The target was the UPF0235 protein DVU_1374 from Desulfovibrionaceae: MADRPAYVEAMGDGRWALLVWVQPGAKKDGLAGVADGRLRVRLSAPAVDNKANRGLERYMASLLGVRPARVSVASGQTSRRKRVVIESDAEPDWASLYETMQERNL

The starting design was a 67-residue minibinder: PSEEELKERRFQEFLENNIRMYFNSYLEEKLGISDPSPEQEERVMAAVKEEMRQEFDENYEDYRDDD

Modelled complex:
């Protein structure tokens, strides 16, 4: 079993924090690898009127198979450097993120 | 319009729509501040626009329209 990724912190009580760095206004959502301890995320949503934050929440929820209501941007609302909190009864399957990074390199 | 003109129009749209987030990130990550002086703000804005230009040019496939 691989260890938890460096960009994930267990917060306890069914909560996990993801450290991300976003590229807003791209043509498609995608994962662009890991650098400096952060998951790099391309977002099609622009950085206006909280659209990037809502897009990030929805995209991460879809990748991890959790309901969007369980995903929130907890800090960095106006910055590319964001902290995303996931609420889940069981630890999310972080391996699905690695698989997504490999598939979307096409 | 030429391919160069279309690319420039797309860059200006990218800049206008995203400049605030890039600016805030630069302040937090490179300077560690949230309340810049007017002189700092002017200097940071110029640096951020240059970085956004470089990022856009180097990664144009992430931003170009497909058709």
């Amino acid at each position: 079993m691989a260890d938890r990724p460096a960009y994930v912190e267990a917060m306890g009580d069914g909560r996990w924090a993801l450290l991300v760095w976003v590229q807003p206004g791209a043509k498609k959502d995608g994962l662009a690898g890991v650098a400096d301890g952060r998951l790099r995320v391309r977002l099609s949503a622009p950085a206006v009127d909280n659209k990037a934050n809502r897009g990030l929440e929805r995209y991460m929820a879809s990748l991890l198979g959790v309901r969007p209501a369980r995903v929130s941007v907890a800090s960095g609302q106006t910055s590319r450097r964001k902290r995303v909190v996931i609420e889940s009864d069981a630890e999310p399957d972080w391996a699905s993120l690695y698989e997504t990074m490999q598939e979307r390199n096409l | 319009p030429s391919e160069e003109e279309l690319k420039e129009r797309r860059f200006q749209e990218f800049l206008e729509n995203n400049i605030r987030m890039y600016f805030n990130s630069y302040l937090e990550e490179k300077l560690g501040i949230s309340d810049p002086s007017p002189e700092q703000e002017e200097r940071v804005m110029a640096a951020v626009k240059e970085e956004m230009r470089q990022e856009f040019d180097e990664n144009y496939e992430d931003y170009r329209d497909d058709d």

The site on the target comprised strand residues W21 to P24, the adjoining G25–K27 loop, R42, the P46–V48 loop, and a basic stretch from T78 to K82. The binder's first helix lay against P24, A47 and that stretch, while its second reached Q23, K27, R42 and R80. All structures and outcomes here were computed, and none was measured in a laboratory.

The first candidate combined R10D, F14I and Y63F. In the binder, R10 had hydrogen-bonded to the target's G25 backbone, F14 had grazed P24, and Y63 had hydrogen-bonded to Q23 while resting against Q23, G25 and A26. The candidate was a far poorer predicted binder and could not be placed reliably. Losing two hydrogen-bonding groups may have mattered, but no replacement was isolated.

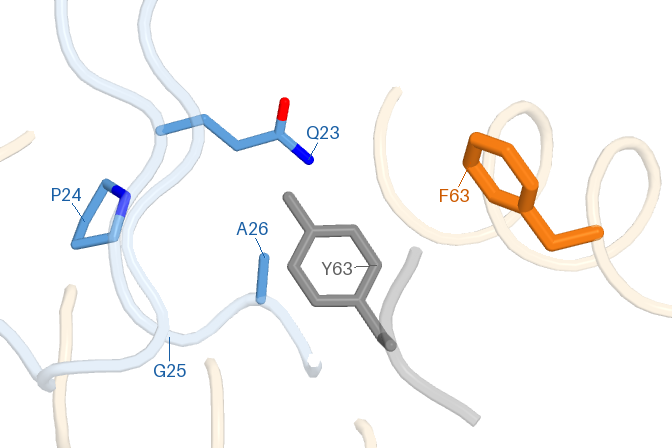
Y63F overlaid on the parent's pose near target Q23–A26, with the old side chain gray, the new one orange and the target blue. These views use one predicted model apiece and draw its polar contacts as dashes; the text goes by what most predictions agree on, which may be fewer bonds.

Next came S25K, E29Q and E55D. Binder S25 had hydrogen-bonded to target S79 and the R80 backbone, E29 had leaned on R81, and E55 had formed a salt bridge with R80. Together they were predicted to impair binding severely, leaving the pose uncertain. Adding a lysine and removing an acid plausibly suited this basic patch poorly.

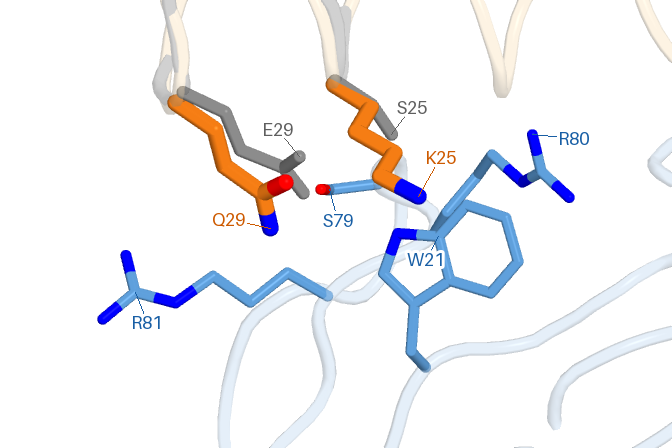
S25K and E29Q overlaid on the parent's pose beside target W21 and S79–R81.

F14H, N17Q and R20M changed binder residues that had only brushed the target, at P24, P46–V48 and T78 respectively. This candidate ranked better and became the parent sequence. Q17 now lay against target P46, while H14 and M20 stayed marginal. Binder Y22 lost a hydrogen bond to target R80, and E29 lost contact with R81. The longer glutamine or the reduced positive charge may have helped, though their effects could not be separated.

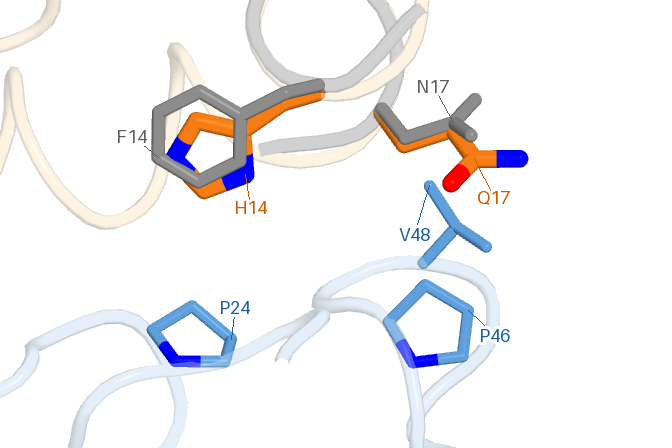
N17Q and F14H with target P24, P46 and V48.

D62V replaced a binder aspartate that had hydrogen-bonded to target Q23, touched R42 and made a backbone-to-backbone hydrogen bond with K27. It was computed to be highly unfavorable, and no dependable pose emerged. Valine offered neither a side-chain acceptor for Q23 nor a charge to complement R42, a likely explanation.

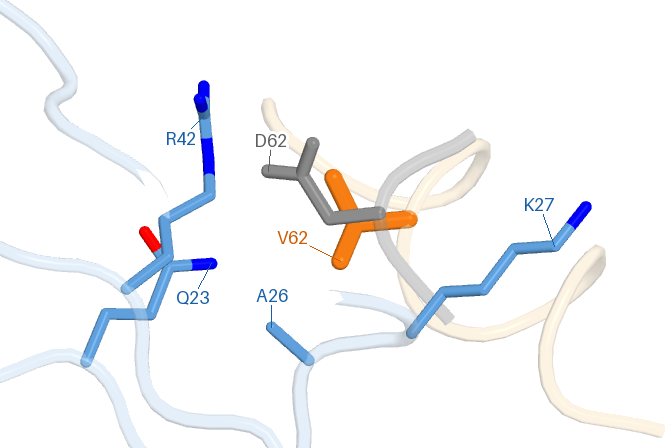
D62V among target Q23, A26, K27 and R42.

Another candidate carried N18S, S25D and D66P. Binder N18 had nestled against target P24 and A47 and hydrogen-bonded to the A47 backbone. S25, besides its hydrogen bonds, touched W21 and R80, and D66 paired with K27. The set was predicted to destabilize the complex greatly. S18 hardly reached its partners and P66 made no lasting contact. D25 kept the S79 bond and gained a salt bridge and backbone hydrogen bond with R81, apparently too little to offset the losses.

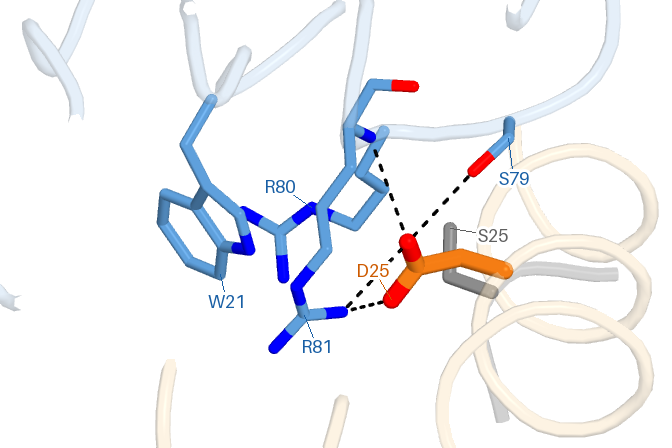
S25D with target W21 and S79–R81.

Y22H altered the binder ring that lay against target P24 and R80. It ranked far worse, with no trustworthy placement. The smaller, more polar imidazole probably covered the proline and the arginine side chain less well.

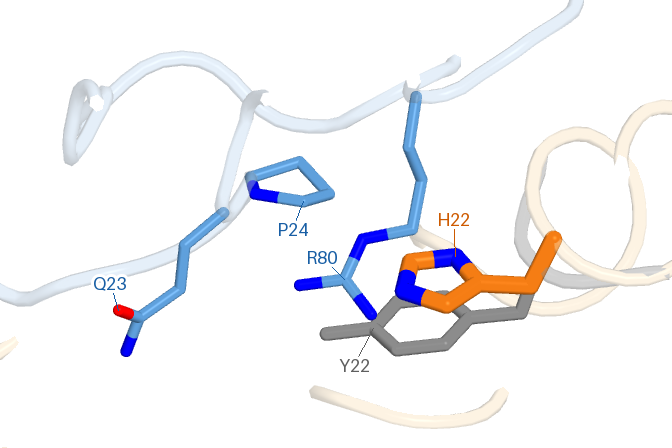
Y22H overlaid on the parent's pose near target Q23, P24 and R80.

N18E changed the binder amide seated between target P24 and A47. The result was a much poorer predicted binder whose pose was unresolved. Glutamate is longer, charged and lacks a side-chain donor, any of which could have disrupted the fit against the A47 backbone.

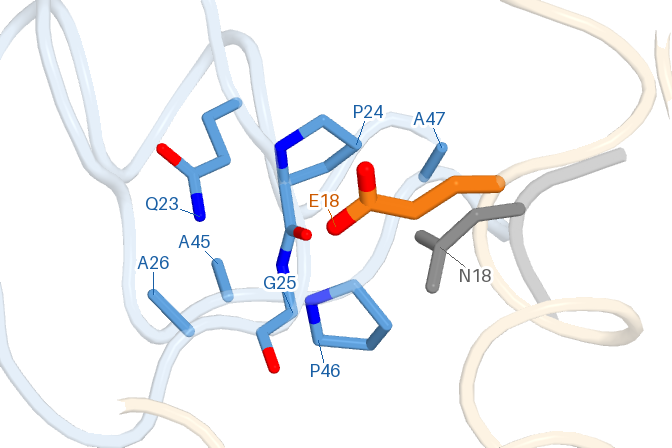
N18E overlaid on the parent's pose between target Q23–A26 and A45–A47.

Y22L, E28Y and D62E were then tried together. Binder Y22 had covered target P24 and R80, E28 had hydrogen-bonded to S79, and D62 had engaged Q23, K27 and R42. The combination was computed to be very unfavorable and gave no reliable arrangement. With three separate contacts altered, the cause remained open.

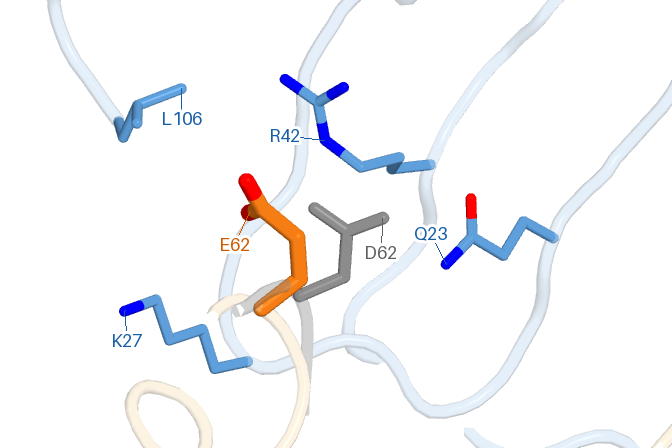
D62E overlaid on the parent's pose with target Q23, K27, R42 and L106.

The following candidate held N18D, S25A and R64E. Binder N18 and S25 had bonded to the target backbone at A47 and R80, whereas R64 only skimmed K27. Predicted binding was badly impaired, and the binder's position was uncertain. The loss of side-chain donors at both 18 and 25 was a plausible reason.

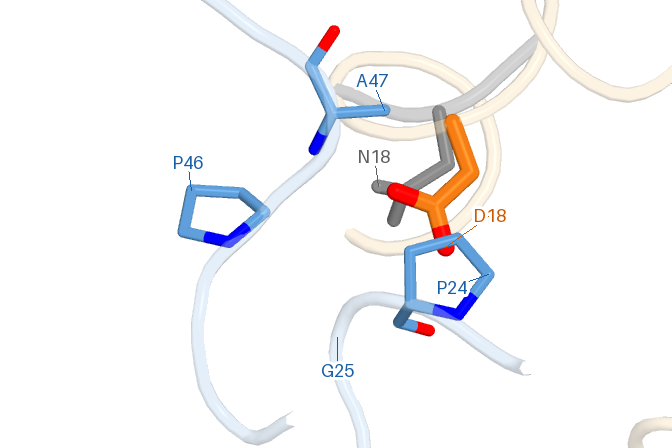
N18D overlaid on the parent's pose near target P24, G25, P46 and A47.

E29D, D62E and Y63H changed binder E29, which in this parent touched target W21, and both residues bonded to target Q23. The candidate ranked far worse. D29 formed a salt bridge with target R81, E62 with R42 and R104, and H63 shifted against K27. However, both Q23 hydrogen bonds disappeared, as did the bonds from binder E61 and D66 to K27, and binder R10 came close to that like-charged lysine. New salt bridges seemingly could not compensate for this rearrangement.

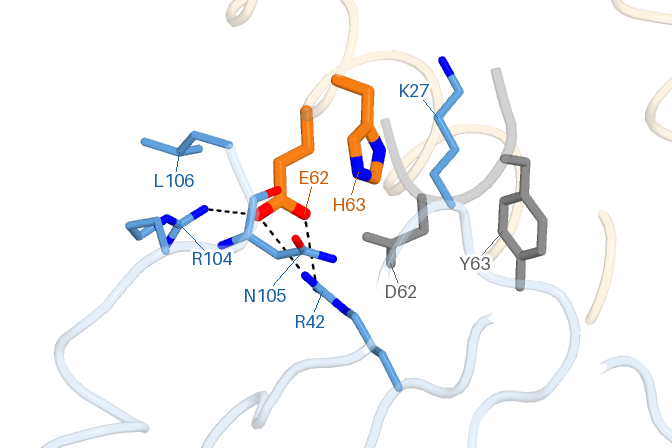
Y63H and D62E with target K27, R42 and R104–L106, the old binder overlaid on the new pose.

E55Y replaced the binder glutamate paired with target R80. It was predicted to destabilize the complex markedly, and no pose could be trusted. A bulky neutral ring could not supply the countercharge, which suggested that this salt bridge mattered.

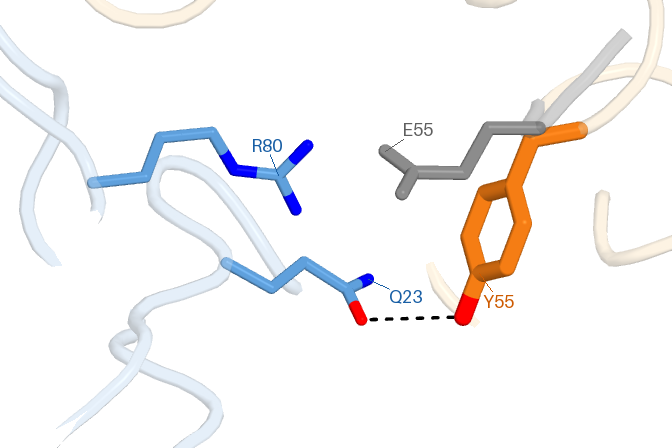
E55Y beside target Q23 and R80.

D62E on its own lengthened the binder acid next to target Q23, K27 and R42. This was a poorer predicted binder. E62 kept the K27 backbone bond and gained a salt bridge with R42, but lost the Q23 hydrogen bond. Aspartate's shorter reach therefore seemed to count as well as its charge.

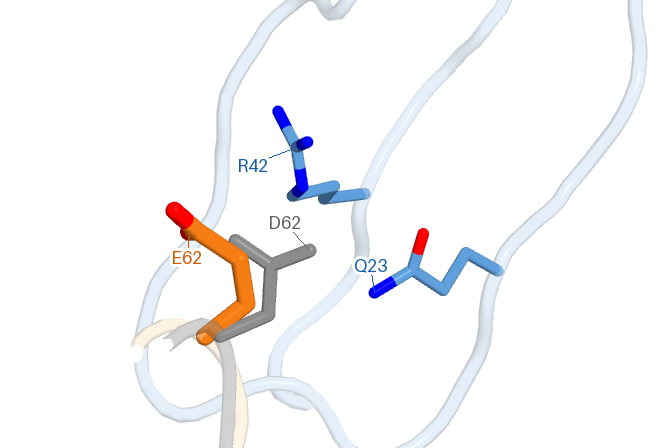
D62E with target Q23 and R42.

D62L put a hydrocarbon of similar shape in place of that same aspartate, the partner of target Q23. It ranked far worse. L62 retained the K27 backbone bond and R42 contact but could not hydrogen-bond to Q23, and binder Y63 no longer rested against that glutamine. As with valine, losing both bond and charge appeared costlier than losing the bond alone.

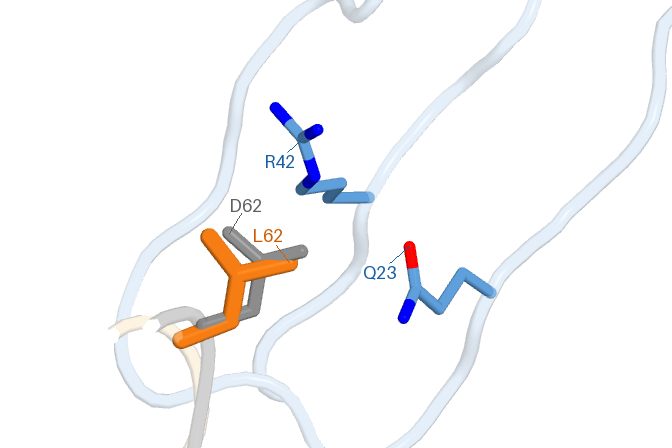
D62L with target Q23 and R42.

S25T added a methyl group to the binder serine that bonded to target S79 and the R80 backbone and touched W21. It was predicted to improve binding and was carried forward into the parent sequence. T25 kept all those contacts, while binder M21 lost touch with target K82. The methyl may have filled space or steadied the hydroxyl, but the contacts did not explain the gain.

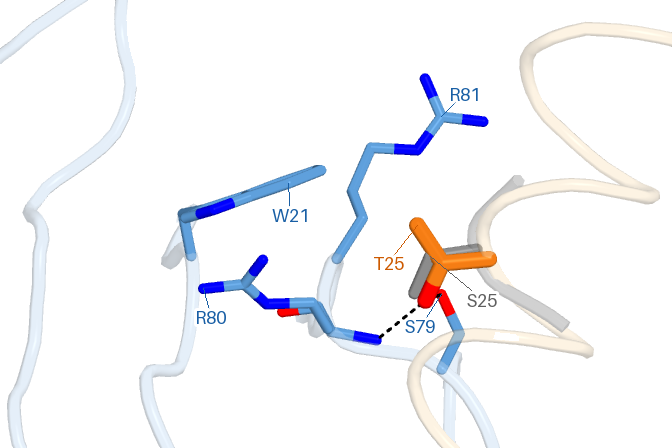
S25T with target W21 and S79–R81.

N18D was then tested alone, changing the binder amide bonded to the target's A47 backbone. It was computed to be strongly unfavorable, with no credible pose. Because aspartate is nearly the same size as asparagine, the lost donor or the added charge was the likely cause.

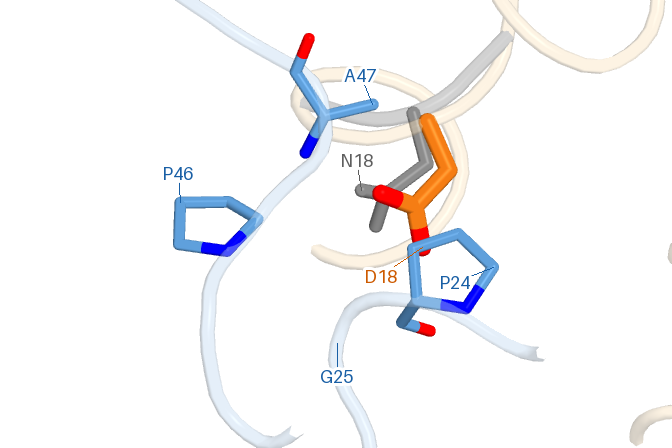
N18D overlaid on the parent's pose with target P24, G25, P46 and A47.

N18W, T25K and R64Y replaced the binder's contacts with target P24 and A47, its hydroxyl at S79 and R80, and its faint touch on K27. This was a far poorer predicted binder that could not be positioned with confidence. Large side chains at 18 and 25 may have crowded two snug sites.

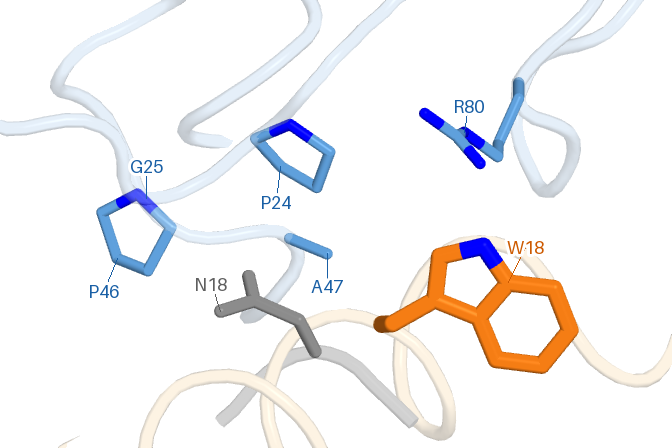
N18W overlaid on the parent's pose near target P24, G25, P46, A47 and R80.

T25V exchanged the binder hydroxyl bonded to target S79 and the R80 backbone for a methyl. It was predicted to impair binding greatly, and the pose became indeterminate. Since valine matches threonine in shape, the hydroxyl's hydrogen bonds were probably what the position needed.

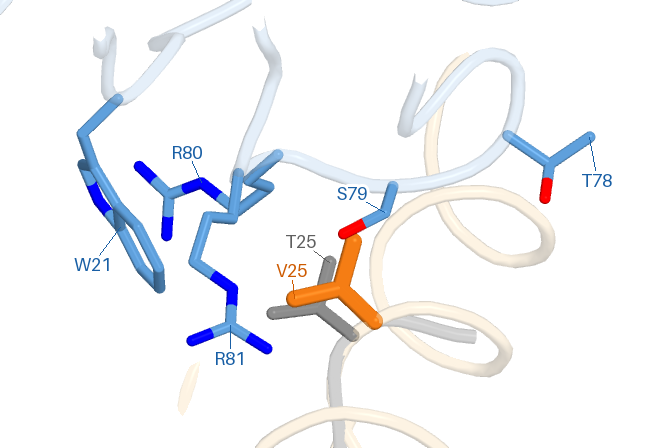
T25V overlaid on the parent's pose with target W21 and T78–R81.

E28V replaced the binder glutamate that hydrogen-bonded to target S79. The candidate ranked worse. V28 made no persistent contact, and although binder N24 gained a hydrogen bond to target T78, the bonds from binder R10 to G25 and E61 to K27 were lost. Giving up the S79 bond and an acid near the basic stretch probably contributed.

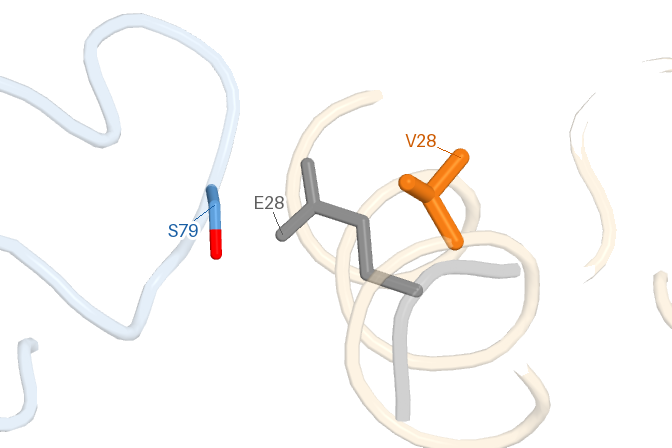
E28V beside target S79.

The best design carried F14H, N17Q, R20M and S25T. It ranked far better than the start and had a confidently predicted interface: PSEEELKERRFQEHLEQNIMMYFNTYLEEKLGISDPSPEQEERVMAAVKEEMRQEFDENYEDYRDDD

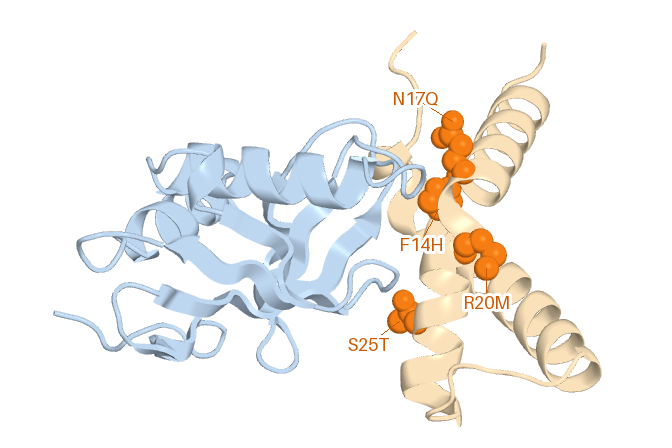
The final complex, with the target pale blue, the binder pale orange and side chains differing from the start as orange spheres.

The predictions favored a binder with precisely sized polar side chains. These were asparagine at 18 for the target's A47 backbone, a small hydroxyl at 25 (preferably threonine) for S79 and the R80 backbone, and aspartate at 62 for Q23 and R42. They also favored tyrosine at 22 over target P24 and R80, and glutamates at 28 and 55 for S79 and R80. Binder M21, N24, E29, Y63 and D66 added contacts that were never tested singly, and the rim positions 14, 17 and 20 accepted change. The predictions argued against acids at 18, hydrophobic replacements at 25, 28, 55 or 62, and trading an existing hydrogen bond for a new salt bridge, however basic the target's surface.